# Side-chain changes in a minibinder against a DUF600 family protein

An aspartate on a helix of the target, a DUF600 family protein from Micrococcales, marked the site where tyrosine, isoleucine and arginine side chains of a 64-residue minibinder converged. Beside it, the binder's first strand paired with a target strand.

Target sequence: MSEPSGLFAEQEAFNTVGSILFGLLVDGDERIEYRSSMTVAGVASKVMAFNPAGRLEAPSGRYNTPDTPYALDRAFKVLRQACYRPGAGTWFSVLVVVQASGAASVEYNYDREVDFSLGGIDPISYVTDQEKFPRNVDQQPEWLKLRLAEGRARLAARDK

Starting binder: SKNTLTYMIIDGLRLSVKGNTLYVRDEDGELLIKKERSKYAKMTDEELIKLFTEVAEAYLAANR

Here is the predicted structure of the unmutated complex.
Amino acid sequence: MSEPSGLFAEQEAFNTVGSILFGLLVDGDERIEYRSSMTVAGVASKVMAFNPAGRLEAPSGRYNTPDTPYALDRAFKVLRQACYRPGAGTWFSVLVVVQASGAASVEYNYDREVDFSLGGIDPISYVTDQEKFPRNVDQQPEWLKLRLAEGRARLAARDK
Amino acid sequence: SKNTLTYMIIDGLRLSVKGNTLYVRDEDGELLIKKERSKYAKMTDEELIKLFTEVAEAYLAANR
């Protein structure tokens, strides 16, 4: 049984993500910037709807934090699957920007360590992700090799 | 606010803080935990990640 992947599946899955994010825009919003790190078992997201009247402030402008529907979580699972490349895995973080005009863009991070500078996702989660979206060893950046080794050691300790 | 983290998903739990309130929901969106503490509004992203991880681990251990 093959899971959907390839260029058409990726575009269709991105269109779904973009459509959901576009639907979250309210009057006065200029754009939504959705940043997330993901594995199969874990997600950490930063969602900003930029608006000059926003309650919150970042260096790039004032914003609000919209609630996101669970359909978005499911759409990102489909997108990660569609972006899977056999032996090369899938991305670990993403930036999606949806403008009030309807324009949408995406940037995927396959190889850089995820920058939640704060400890990030549990190493066991990377082991689970490697099982579903395997990377050949020569496609594993050094930070990922370290996380996988740590996760495997934790799993081995639990099994004793 | 000194944090930009909006929510995390940990093993089927969706965790977020809005203002002083922590929300934990299941994969169907059902509210499992709603807890209010004044410290939540002041947490950094690092503190929120630690909070969410600890809450998720405790809930999953208790509820299998």
């Amino acid at each position: 049984m093959s899971e959907p992947s390839g260029l058409f599946a990726e575009q269709e899955a991105f269109n779904t993500v973009g459509s959901i994010l576009f639907g979250l825009l309210v009057d006065g919003d200029e754009r939504i910037e959705y940043r997330s790190s993901m594995t199969v078992a874990g997600v950490a997201s930063k969602v900003m709807a930029f608006n000059p009247a926003g309650r919150l402030e970042a260096p790039s402008g004032r914003y609000n934090t919209p609630d996101t529907p669970y359909a978005l979580d499911r759409a990102f699972k489909v997108l990660r699957q569609a972006c899977y490349r056999p032996g090369a895995g899938t991305w670990f973080s993403v930036l999606v920007v949806v403008q009030a005009s309807g324009a949408a863009s995406v940037e995927y991070n396959y190889d850089r360590e995820v920058d939640f500078s704060l400890g990030g996702i549990d190493p066991i989660s990377y082991v689970t992700d490697q099982e579903k979206f395997p990377r050949n060893v020569d496609q594993q950046p050094e930070w990922l090799k370290l996380r996988l080794a740590e996760g495997r050691a934790r799993l081995a300790a639990r099994d004793k | 606010s000194k944090n930009t983290l909006t929510y995390m998903i940990i093993d089927g739990l969706r965790l977020s803080v809005k203002g002083n309130t922590l929300y934990v929901r299941d994969e169907d969106g059902e509210l499992l935990i709603k807890k209010e503490r004044s410290k939540y509004a002041k947490m950094t992203d690092e503190e929120l990640i630690k909070l969410f991880t600890e809450v998720a681990e405790a809930y999953l251990a208790a509820n299998r």

All structures and binding outcomes were computed rather than measured. Each design was made from, and compared with, the best so far, called the reference.

## 1. R25D and G29L

Modeled together, R25D and G29L appeared to impair binding severely. Neither R25, in the binder's third strand, nor its loop residue G29 had touched the target steadily. The variant could not be placed reliably, a result that the contacts did not explain.

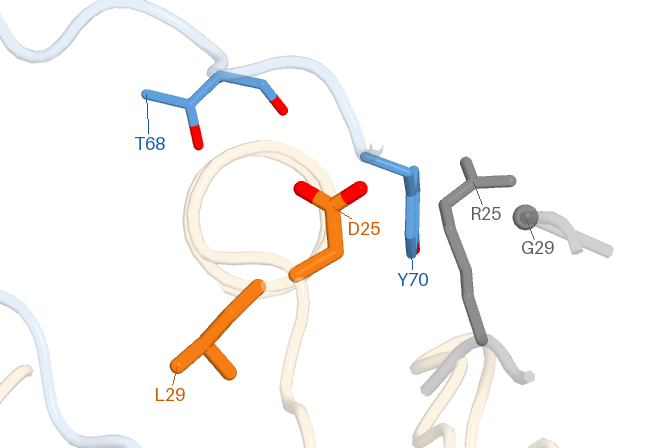
R25D and G29L near target T68 and Y70, with old side chains gray, new ones orange and target residues blue. In every panel, a dashed line is a polar contact in that particular model; some don't hold up in repeat predictions, and the text doesn't count them.

## 2. K2V, N3R and A41W

Grafting K2V, N3R and A41W onto the reference improved its predicted grip, and all three were carried forward. These positions had made little or no contact. In a shifted pose, the first strand's V2 lay against target M48 and F50, while R3 formed a salt bridge with target D29 and paired with the backbone of A49. The binder's loop residue W41 met target S60, and its S1 gained hydrogen bonds to N51 and G54. Extended strand pairing plausibly outweighed contacts lost at binder positions 4 to 6, though no change could be credited alone.

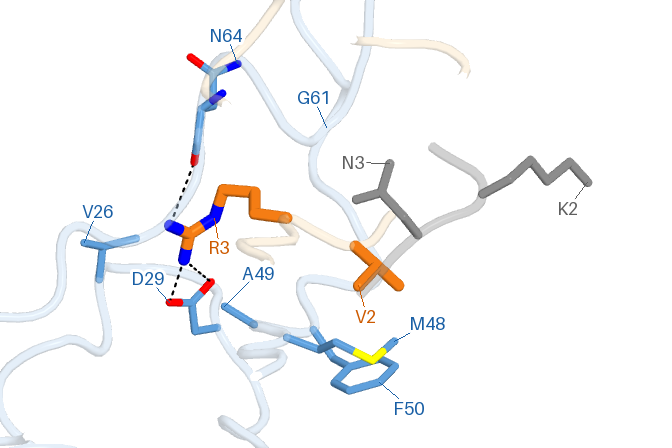
N3R and K2V with target D29, M48, A49 and F50.

## 3. Y7S, W41M and D45Y

The set Y7S, W41M and D45Y was predicted to underperform the reference greatly, and no dependable complex emerged. Binder Y7 had hydrogen-bonded to target Y34 and D73, W41 had rested on target S60, and D45 had formed salt bridges with target K46 and R62. Any of these losses could have contributed.

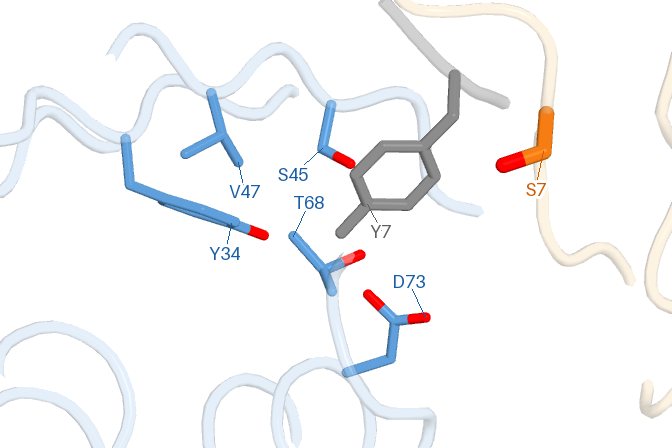
Y7S with target Y34, S45 and D73.

## 4. R14W and G19W

For R14W and G19W, the computed consequence was much worse binding, with no credible placement. R14, on the binder's second strand, had engaged target T68, Y70 and D73, and binder G19 had bonded to the backbone of target R62. Tryptophan could not supply the arginine's charge and may also have strained the glycine's loop.

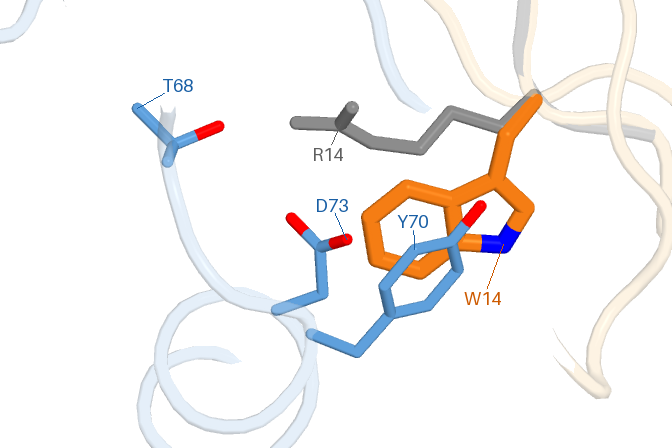
R14W with target T68, Y70 and D73.

## 5. M8W

When modeled alone, M8W appeared to weaken binding sharply, leaving the binder's position uncertain. M8 had rested against target A44, midway along the paired strands. A rigid indole probably fitted this space less readily than flexible methionine.

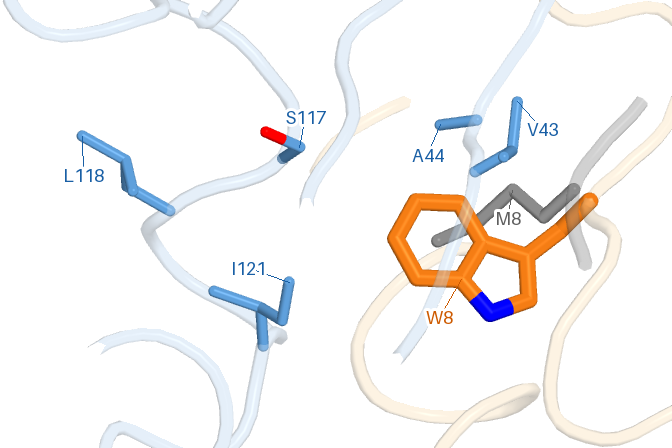
M8W with target V43, A44 and L118.

## 6. R14E

Introducing R14E loosened the reference's predicted grip. The salt bridge to target D73 gave way to two neighboring negative charges, and the binder adopted a different pose in which E14 paired with target K77. That pairing apparently did not make up for the arginine's interactions.

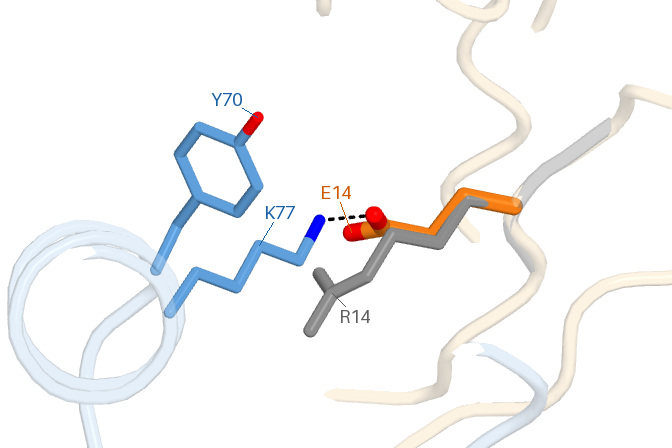
R14E with target Y70 and K77.

## 7. T53I

The T53I design outperformed the reference in predicted binding and replaced it. On the binder's helix, threonine had only grazed target G120, whereas isoleucine packed against it. A larger nonpolar group plausibly covered the backbone that glycine leaves exposed. Binder R25 also came to rest on target Y70.

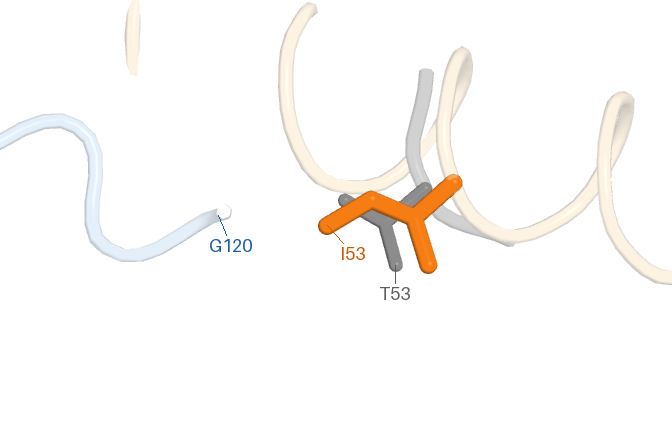
T53I with target G120.

## 8. R3Y, G19D and L48Y

With R3Y, G19D and L48Y, predicted binding worsened greatly and no trustworthy pose remained. The changes removed the charge facing target D29, replaced the glycine bonded to target R62, and enlarged a helix residue that had scarcely reached R62. Their effects could not be separated.

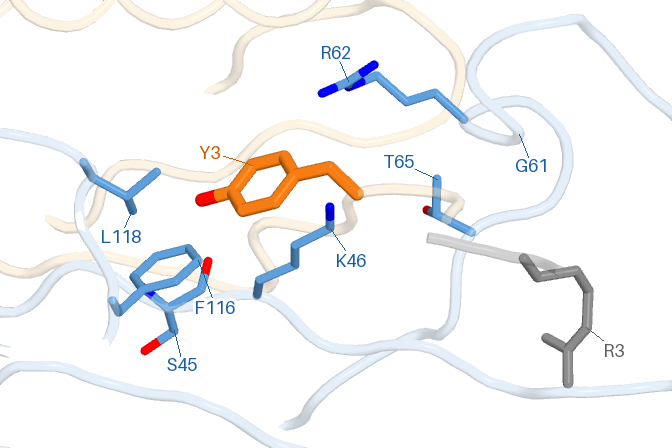
R3Y with target K46, G61, R62 and T65.

## 9. K42A

The change modeled here, K42A, appeared to leave binding about the same and was not kept. The binder's loop lysine had no steady partner, and alanine only brushed target R62, suggesting that neither contributed much.

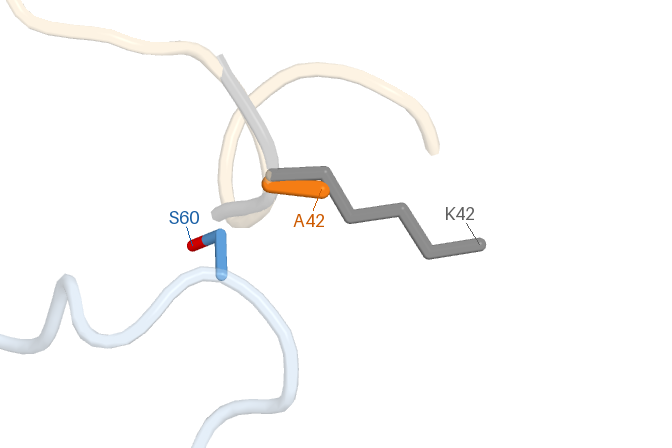
K42A with target S60.

## 10. V2E, R3N and T4D

Placing V2E, R3N and T4D on the reference greatly loosened its modeled grip. Binder position 2 left target M48 and F50, and position 3 lost target D29 and A49, although D4 still lay against target K46. The pose shifted and binder S1 lost its hydrogen bonds. New contacts from binder T6 apparently could not offset the release of the strand's tip.

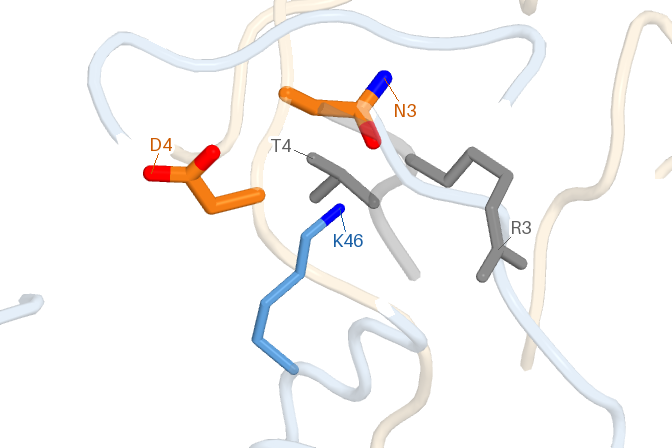
R3N and T4D with target K46.

## 11. T4E and Y40F

The pair T4E and Y40F was predicted to outperform the reference, and both were retained. Threonine had simply packed against target K46. Glutamate, longer and charged, formed salt bridges with target K46 and R62, and its backbone bonded to G61. Binder position 40 only skimmed R62 before and after, so the contacts pointed toward T4E without isolating it. Elsewhere, binder W41 renewed its contact with target S60, while L5 and R25 lost theirs with target T68 and Y70.

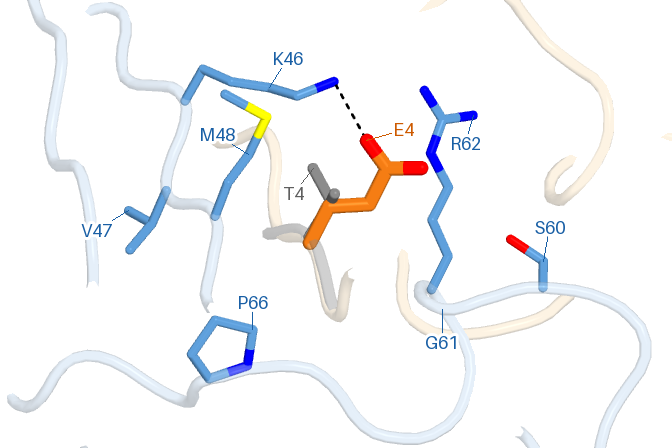
T4E with target K46, G61 and R62.

## 12. Y7Q

For Y7Q, the computed result was far poorer binding, without a reliable pose. The binder's tyrosine had packed against target S45 while hydrogen-bonding to Y34 and D73. Glutamine can also form hydrogen bonds, but presumably lacked the ring's reach and packing surface.

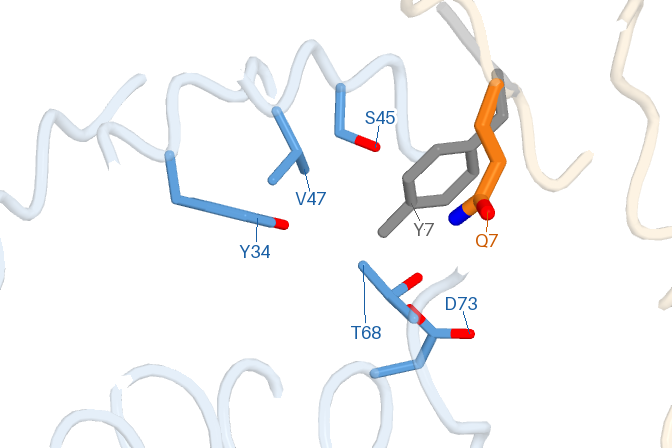
Y7Q with target Y34, S45 and D73.

## 13. E4L

As modeled, E4L appeared to impair binding heavily. Leucine lay against target K46 and M48, but the salt bridges to K46 and R62 disappeared, as did backbone bonds to target G61 and R62. Nonpolar contact seemed a poor substitute for charge at this basic patch.

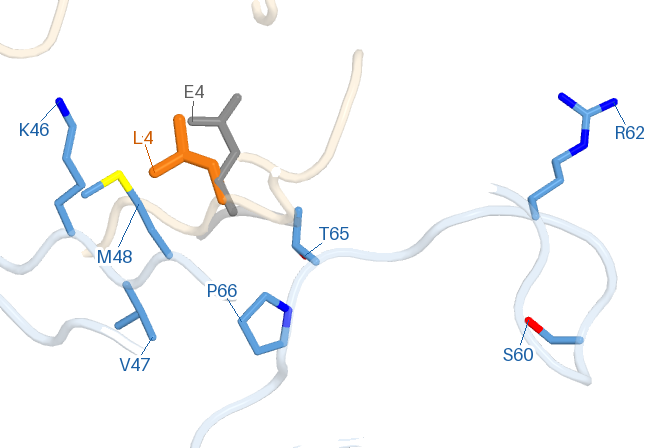
E4L with target K46, M48 and R62.

## 14. D45Y

Grafting D45Y onto the reference weakened its predicted hold considerably. From the binder's helix, tyrosine bonded to the backbone of target A44 and touched K46 and D115, but gave up the salt bridges to K46 and R62. Binder E4 and D11 also lost backbone bonds. The basic patch again appeared to prefer an acid.

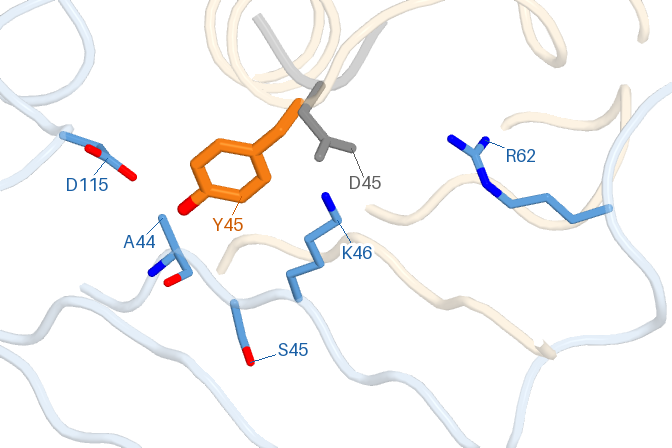
D45Y with target A44, K46, R62 and D115.

## 15. V2Y and Y7S

The combination of V2Y and Y7S fell far below the reference in predicted binding and yielded no convincing complex. Serine was probably too short to span target Y34 and D73, consistent with the other replacements of binder Y7. Whether target M48 and F50 could accommodate tyrosine in place of valine remained unresolved.

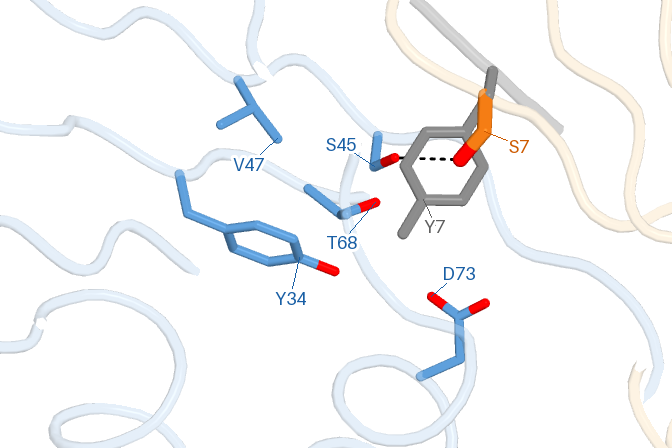
Y7S with target Y34, S45 and D73.

## 16. M8L, R25Y and L48Y

With M8L, R25Y and L48Y, expected binding deteriorated sharply and the pose became uncertain. Binder M8 had packed against target A44, whereas R25 and L48 had only glancing contact with target Y70 and R62. Losing methionine was a plausible cause, given M8W, but either tyrosine could have contributed.

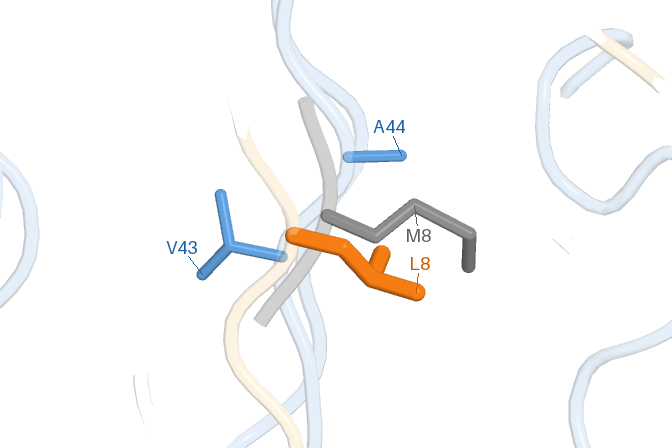
M8L with target V43 and A44.

## 17. K18N

Modeling K18N indicated a large loss of binding. On the binder's second strand, lysine had lain along target T65 and formed a salt bridge with D67. The shorter, neutral asparagine merely grazed target Y63, N64 and T65, and binder E4 lost its backbone bond to G61. Both length and charge probably mattered.

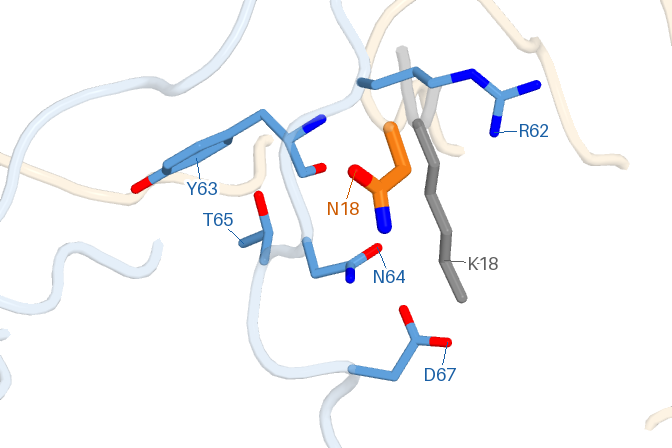
K18N with target Y63, N64, T65 and D67.

## The resulting binder and the target's preferences

Design 11 was the best overall, carrying K2V, N3R, T4E, Y40F, A41W and T53I. It was predicted to bind far better than the starting binder, with a confidently modeled interface.

Final binder: SVRELTYMIIDGLRLSVKGNTLYVRDEDGELLIKKERSKFWKMTDEELIKLFIEVAEAYLAANR

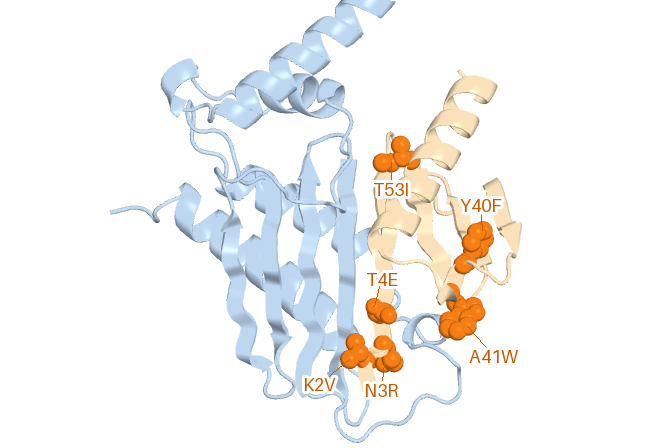
The final complex, with the target pale blue, the binder pale orange and side chains that differ from the start as orange spheres.

The predictions favored a binder whose first strand and adjoining loop paired with the target backbone from A41 to N51. Along that strand, they preferred a nonpolar residue at position 2 against target M48 and F50, arginine at 3 beside target D29, tyrosine at 7 between target Y34 and D73, and methionine at 8 over target A44. Positions 2 and 3 were changed only in combination, as was position 41, where tryptophan covered target P59, S60 and Y63.

Around the strand, the models favored complementary charges: acids at binder positions 4 and 45 facing target K46 and R62, and long basic side chains at 14 and 18 facing target D73 and D67. Isoleucine at 53 added packing against target G120. The predictions argued against removing or reversing those charges, replacing the ring at 7 with a smaller polar group, placing tryptophan at 8, or detaching the tip of the first strand.